Substitutions in a nanobody against toxin CcdB

The target was toxin CcdB from Pseudomonadota: MARLDVYANPDGAGLLVDVQADLLSHLNTRLVVPLLPQSIAPMPAKTLNPCFNVAGETVVMITQFMAAVPTAILRDPVTSLRPHRDEITAALDFLIQGF

The starting nanobody, numbered sequentially rather than by an antibody scheme, was: EVQLVESGGGLVQPGRSLTLSCAASGFTYSNSIDGWYRQAPGKQRELVAAIFRTDTNYADSVKGRFTISRDNAKNSIYLQMNSLRPEDTALYYCARFVLSDYRFIYVWGQGTQVTVSS

Here is the predicted structure of the unmutated complex.
């Protein structure tokens, strides 16, 4: 379990990306953002909702739906989005700060 | 828990209008992404329109003809479909993406058929 690891959403379509700092890995919750397949996602806002290719599928990061979830639901990460750290950081900054 | 029930589909002539309704049961969330999707036989399901608060998005094929809206008091989502064409023939679904009980839930209705034919 590490920052920017990606998990399947156990309750539906899409994935969850972990955006919480690794220093805070002892907590029983993680801050996550849903990633929805582009085919079923709303049209993305430019900076706020970046798109990534994950396992051959384009997904949209729905940054405004960031939420804490129990750590117990985050099992067996399917990939990592660490190569996209700057783009993800920009989306989070835009949500929180407006830039 | 959360269920979505679509209504308002039917057989209509080209150029006519229909309003689809989607009644949601369960919790009312102002922070949900709601949408209308359609699937024609032999094709993949495609987004028609989506709404999040006041922000709306439309598929290019329906821009200017369809309007999505949401009534939080009635916990309902609507699709006004004007200037209908035969290529709009499909099974129309509403869907809601919401955080409920610490879970990300993407809920689909069963669909309502829209057939546009002479």
């Amino acid at each position: 379990m590490a920052r920017l690891d990606v998990y399947a959403n156990p309750d539906g379509a899409g994935l969850l990306v972990d955006v919480q700092a690794d220093l805070l890995s002892h907590l029983n919750t993680r801050l996550v953002v849903p990633l929805l397949p582009q085919s079923i996602a709303p049209m993305p806002a430019k900076t706020l909702n970046p798109c990534f290719n994950v396992a051959g599928e384009t997904v949209v990061m729905i940054t405004q739906f960031m939420a804490a979830v129990p750590t117990a639901i985050l099992r067996d990460p399917v990939t990592s989005l660490r190569p996209h750290r700057d783009e993800i950081t920009a989306a989070l900054d835009f949500l929180i700060q407006g830039f | 828990e959360v269920q979505l029930v679509e209504s308002g589909g039917g057989l209509v002539q080209p150029g006519r209008s229909l309003t689809l309704s989607c009644a949601a049961s369960g919790f009312t969330y102002s922070n949900s992404i709601d949408g209308w999707y359609r699937q024609a036989p032999g094709k993949q399901r495609e987004l028609v329109a989506a709404i999040f608060r006041t922000d709306t998005n439309y598929a290019d094929s329906v821009k200017g003809r369809f309007t999505i809206s949401r009534d939080n008091a009635k916990n309902s989502i609507y699709l006004q479909m004007n200037s209908l064409r035969p290529e709009d023939t499909a099974l129309y679904y509403c869907a809601r993406f919401v955080l409920s009980d610490y879970r990300f839930i993407y809920v689909w209705g069963q669909g309502t058929q829209v057939t546009v034919s002479s």

All structures and binding outcomes here are a model's predictions, not measurements.

The first design put arginine in place of Ile33 and asparagine in place of Tyr58, and ranked far worse than the start. Ile33, in CDR1, had rested against the target's Pro42 and Phe65, while Tyr58 in CDR2 only grazed target Met43. The variant could not be placed reliably. A charge on that nonpolar patch is the likelier cause, though the substitutions were not separated.

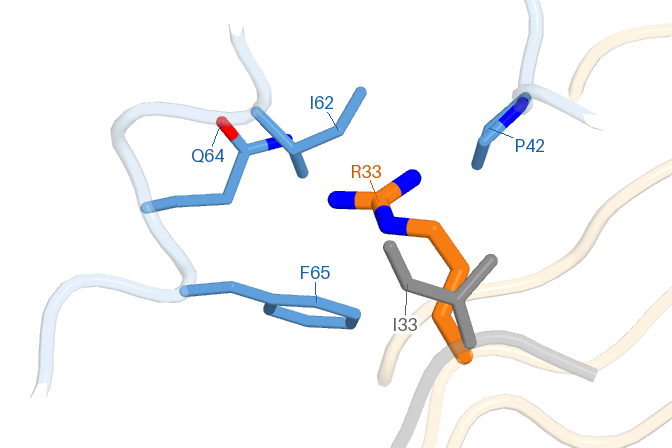
Arginine in place of Ile33 by target Pro42 and Phe65, with the old side chain gray, the new one orange and target residues blue. In every panel, a dashed line is a polar contact in that particular model; the text goes by what most predictions agree on, which may be fewer bonds.

Tyrosine in place of Asn31, with valine in place of Phe97, gave a large predicted loss. Asn31 in CDR1 had scarcely reached the target's Phe65, whereas Phe97 in CDR3 lay against target Pro34, Leu36 and Phe65. No convincing complex emerged, perhaps because valine is too short to span those hydrophobic residues.

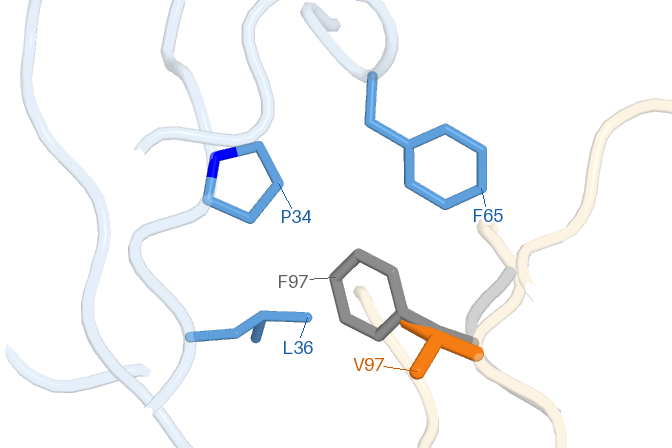
Valine in place of Phe97, with target Pro34, Leu36 and Phe65.

Glutamate in place of Phe104, on its own, ranked far worse. This CDR3 phenylalanine had packed against the target's Leu16, Pro34, Phe65 and Ala67, its backbone hydrogen-bonded to target Asn9. The variant had no dependable binding mode. Glutamate could still offer that backbone bond, so the problem was probably trading a buried ring for a carboxylate.

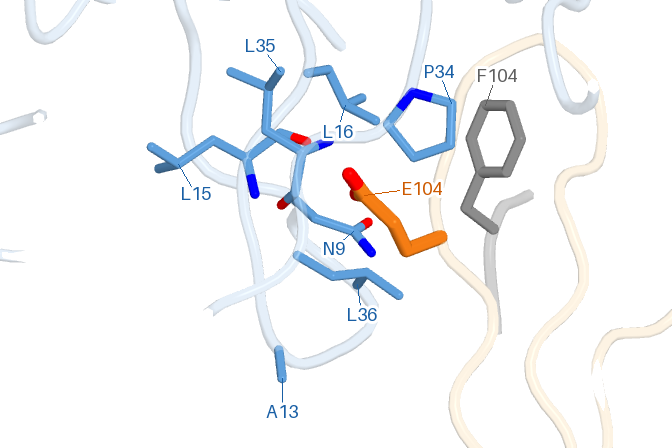
Glutamate in place of Phe104, laid onto the earlier pose near target Asn9, Leu16 and Pro34.

With leucine in place of Thr54 and glycine in place of Leu99, the ranking hardly moved. Position 54 in CDR2 made no lasting contact either way. In CDR3, Leu99 had leaned on the target's Ala67, and glycine merely brushed target Phe65, suggesting that this leucine contributed little. The start remained the parent sequence.

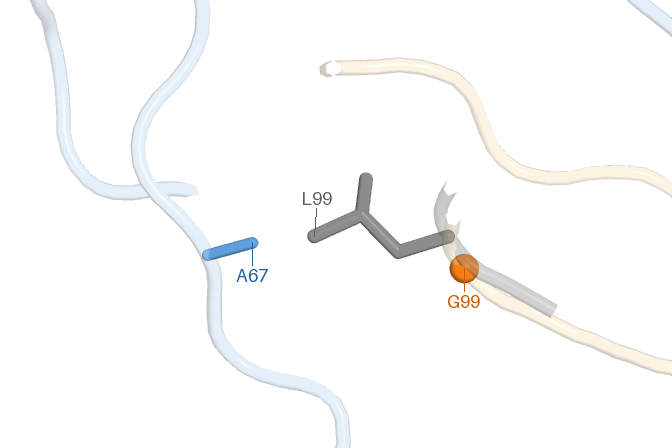
Glycine in place of Leu99, beside target Ala67.

Leucine in place of Ile33 ranked level with the parent sequence and was not kept. It held on to the target's Pro42 but no longer packed against Phe65, so an aliphatic side chain of the same size seemed adequate despite its different branching.

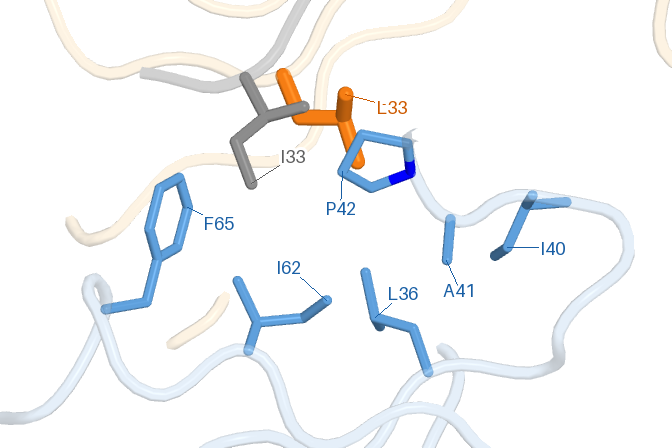
Leucine in place of Ile33, near target Pro42, Ile62 and Phe65.

A design with valine in place of Ile33 and leucine in place of Phe97 brought a large predicted loss. Both original residues had touched the target's Phe65, and the variant found no reliable fit. Both replacements were hydrophobic but smaller, which suggests that size and shape mattered at one or both sites.

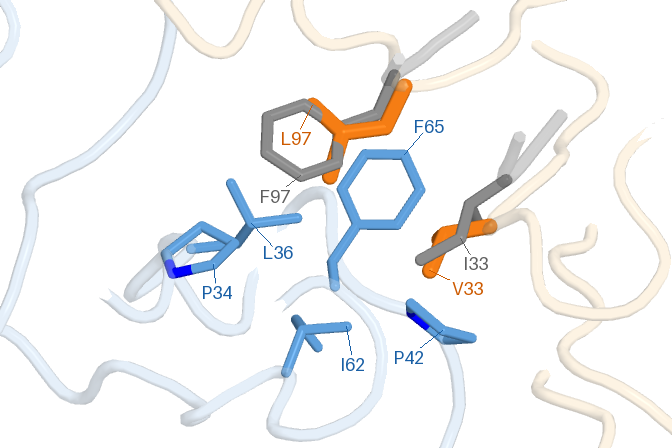
Leucine in place of Phe97 and valine in place of Ile33, with target Pro34, Leu36, Pro42 and Phe65.

Tyrosine in place of Phe97 made no appreciable difference. It covered the target's Pro34, Leu36 and Phe65 just as phenylalanine had. The ring apparently did the work and the hydroxyl was merely tolerated. Phe97 stayed.

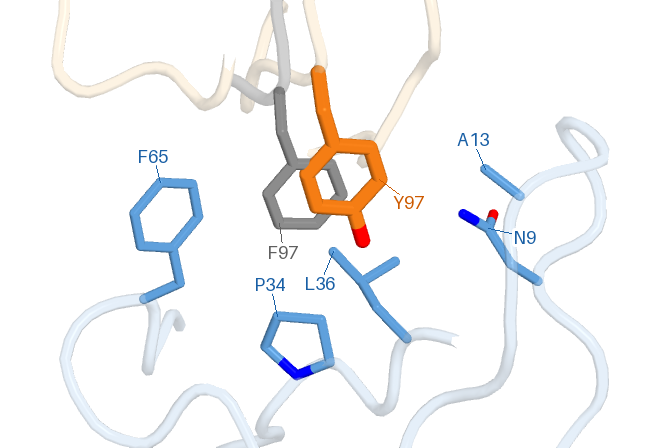
Tyrosine in place of Phe97, among target Pro34, Leu36 and Phe65.

Aspartate in place of Ile33, together with valine in place of Leu99, ranked worse. The old side chains had met the target's Pro42 and Phe65, and its Ala67, respectively, but the new complex was too uncertain to read. Since position 99 had tolerated glycine, a charge at 33 is again the main suspect.

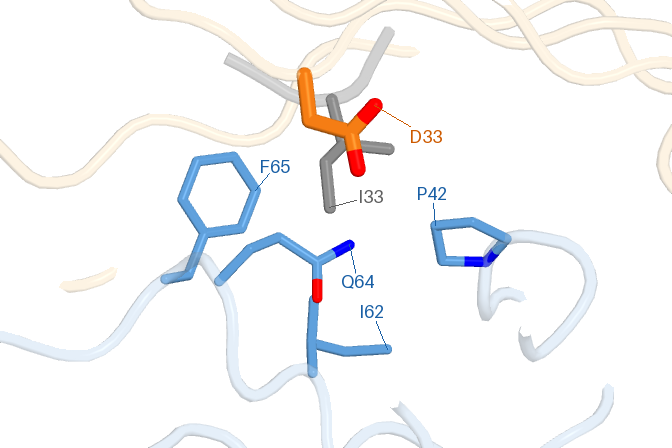
Aspartate in place of Ile33, by target Pro42 and Phe65.

Valine in place of Asn57 and asparagine in place of Ile105 left the ranking about even. In CDR2, position 57 gave up its packing and backbone-directed hydrogen bond with the target's Met43, and lay on target Pro42 instead. Asn105 in CDR3 closed on target Asp11, which isoleucine had only skimmed. The binder's Ile33 and Phe52 picked up Met43, while its framework Tyr37 stopped packing on target Ile40. These exchanges may have cancelled out, and neither substitution was retained.

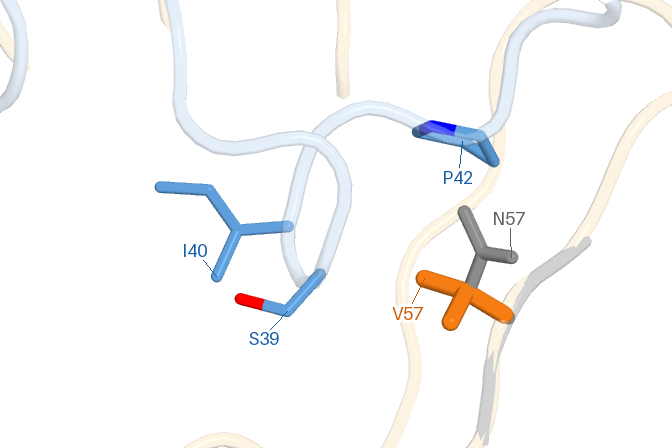
Valine in place of Asn57 near target Ser39, Ile40 and Pro42, with the old binder laid onto the new pose.

Leucine in place of Tyr106 produced a predicted gain and entered the parent sequence. The CDR3 tyrosine had packed on the target's Ile40 and hydrogen-bonded to its backbone, whereas leucine settled against target Ala13. A compact nonpolar group may suit that spot better, although the contacts alone do not explain why the trade paid off.

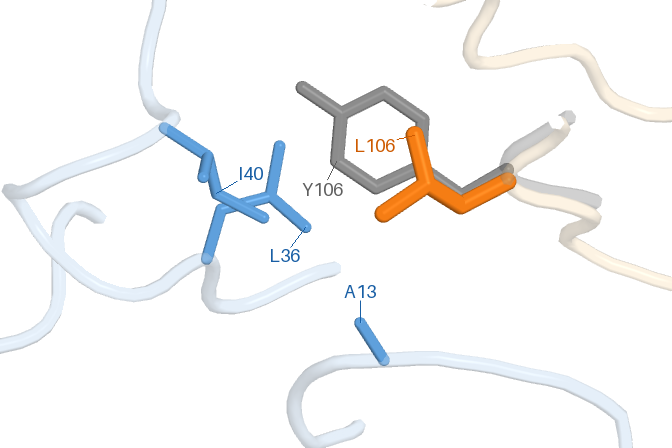
Leucine in place of Tyr106, with target Ala13, Leu36 and Ile40.

On that background, leucine in place of Phe97 and glutamine in place of Leu99 ranked worse. Leu97 kept the target's Leu36 and Phe65 but missed Pro34, while position 99 stayed marginal. The binder's Tyr102 gained target Val69, but Phe104 lost target Val32 and Leu106 lost target Ala13. Removing the ring may have loosened the surrounding CDR3 packing.

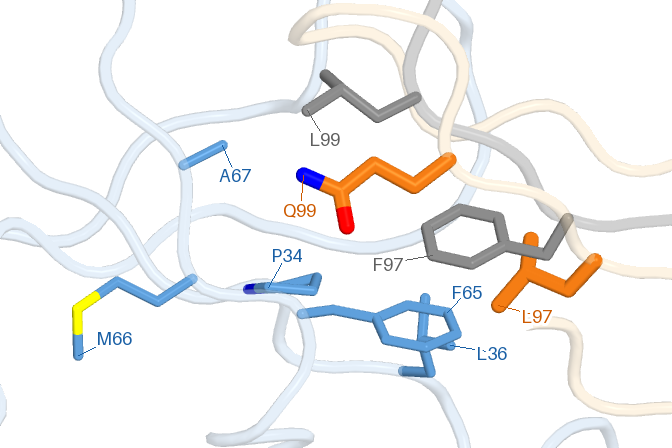
Leucine in place of Phe97 and glutamine in place of Leu99, with target Pro34, Leu36, Phe65 and Ala67.

Tyrosine in place of Asn57, paired with histidine in place of Phe104, led to a large predicted loss. Asn57 had lain on the target's Pro42 and Met43, and Phe104 on its Leu16, Val32, Pro34 and Phe65. No trustworthy pose remained. A smaller, polar ring would plausibly fit that greasy surface poorly, though extra bulk at 57 could also have contributed.

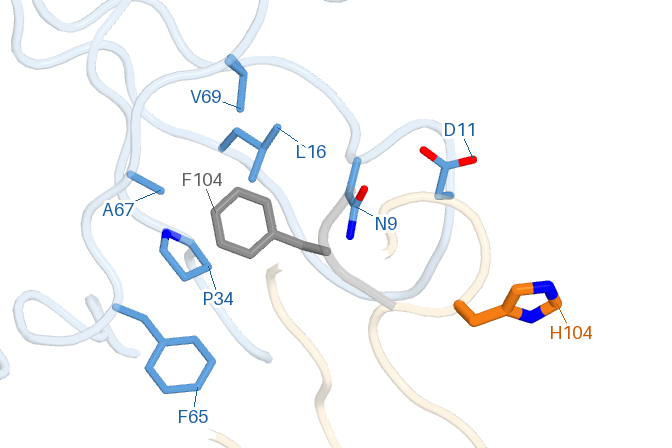
Histidine in place of Phe104, laid onto the earlier pose near target Leu16, Pro34 and Phe65.

The design with lysine in place of Thr56 and alanine in place of Phe97 ranked far worse. Thr56 in CDR2 had made only glancing contact with the target's Met43. The variant could not be positioned with confidence, most plausibly because a methyl group left a cavity against target Pro34, Leu36 and Phe65.

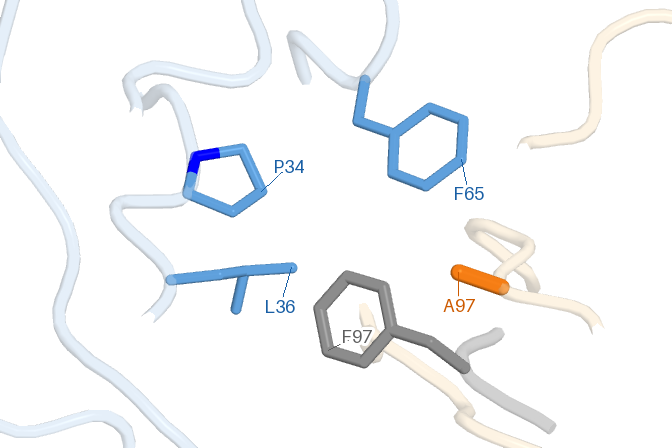
Alanine in place of Phe97, facing target Pro34, Leu36 and Phe65.

Valine in place of Phe52 and isoleucine in place of Phe97 came out far below the parent sequence. Phe52 in CDR2 had covered the target's Gln64 and Phe65, and Phe97 had also met Phe65. The predicted complex became unreliable, and the loss of either ring, or both, could be responsible.

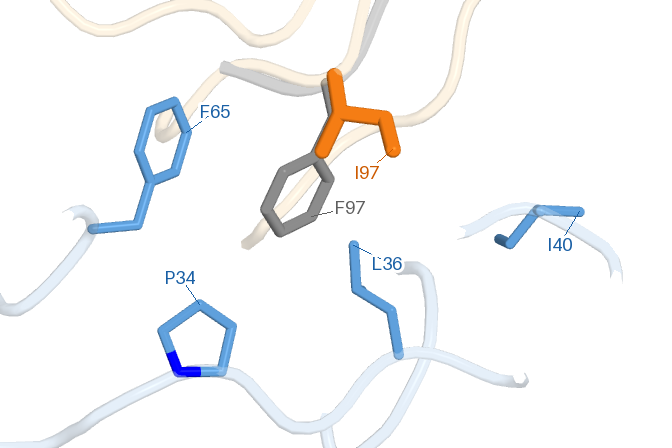
Isoleucine in place of Phe97, near target Pro34, Leu36, Ile40 and Phe65.

Tyrosine in place of Phe52, with isoleucine in place of Ser100, gave a large predicted gain, and both were carried forward. Tyr52 kept the target's Phe65 and exchanged Gln64 for Pro42 and Met43. The binder's Ile33 shifted from Pro42 to Met43, its Asn57 let go of Met43, and its Asp55 reached target Pro44. Position 100 in CDR3 had no persistent contact before or after. A better fit along the target's proline-rich loop is the natural reading, but an indirect effect of Ile100 cannot be excluded.

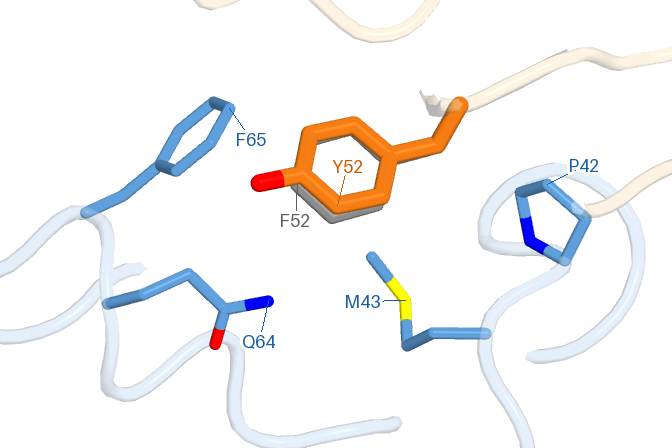
Tyrosine in place of Phe52 near target Pro42, Met43, Gln64 and Phe65, with the old binder laid onto the new pose.

Glutamine in place of Asn31 and histidine in place of Arg103 ranked better, and both were kept. Gln31 preserved packing on the target's Phe65 and, perhaps through its extra length, hydrogen-bonded to the backbone of target Gln64. In CDR3, His103 stayed against target Asp11, with a hydrogen bond replacing arginine's salt bridge, and Phe104 regained target Ala67. Either substitution could account for the gain.

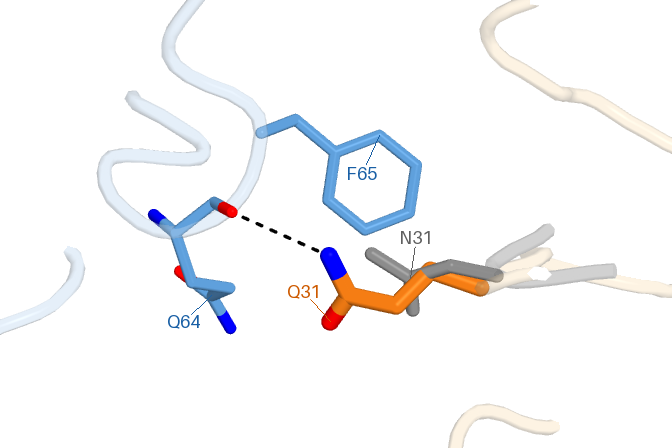
Glutamine in place of Asn31, beside target Gln64 and Phe65.

The best design overall, carrying Gln31, Tyr52, Ile100, His103 and Leu106, ranked far better than the start: EVQLVESGGGLVQPGRSLTLSCAASGFTYSQSIDGWYRQAPGKQRELVAAIYRTDTNYADSVKGRFTISRDNAKNSIYLQMNSLRPEDTALYYCARFVLIDYHFILVWGQGTQVTVSS

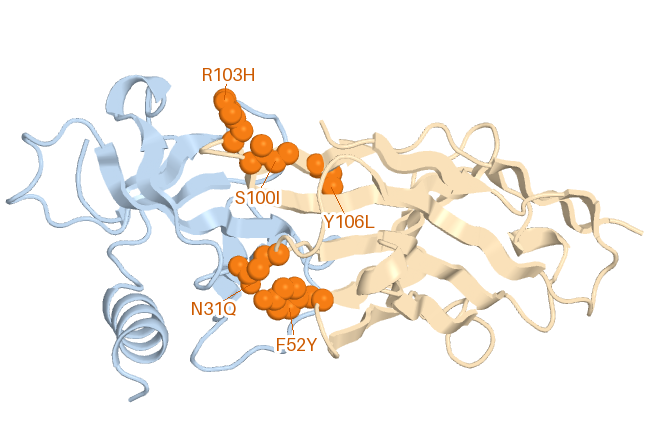
The whole final complex, with the target pale blue, the binder pale orange and side chains that differ from the start as orange spheres.

The predictions favor a binder that covers the hydrophobic surface around CcdB's Pro34 and Phe65 with aromatic rings: phenylalanine at binder position 104, and phenylalanine or tyrosine at 97. Along the target's Pro42 loop they favor isoleucine or leucine at 33 and tyrosine at 52, the latter tested only alongside Ile100. Leucine is preferred to tyrosine at 106, and Gln31 and His103 are favored as a pair, offering hydrogen bonds to the target's Gln64 backbone and Asp11. Binder positions 54, 99 and 105 appear more forgiving. The predictions argue against a charge at 33, a charged or polar replacement at 104, and smaller aliphatic residues at 97, although among these only glutamate at 104 was tested alone.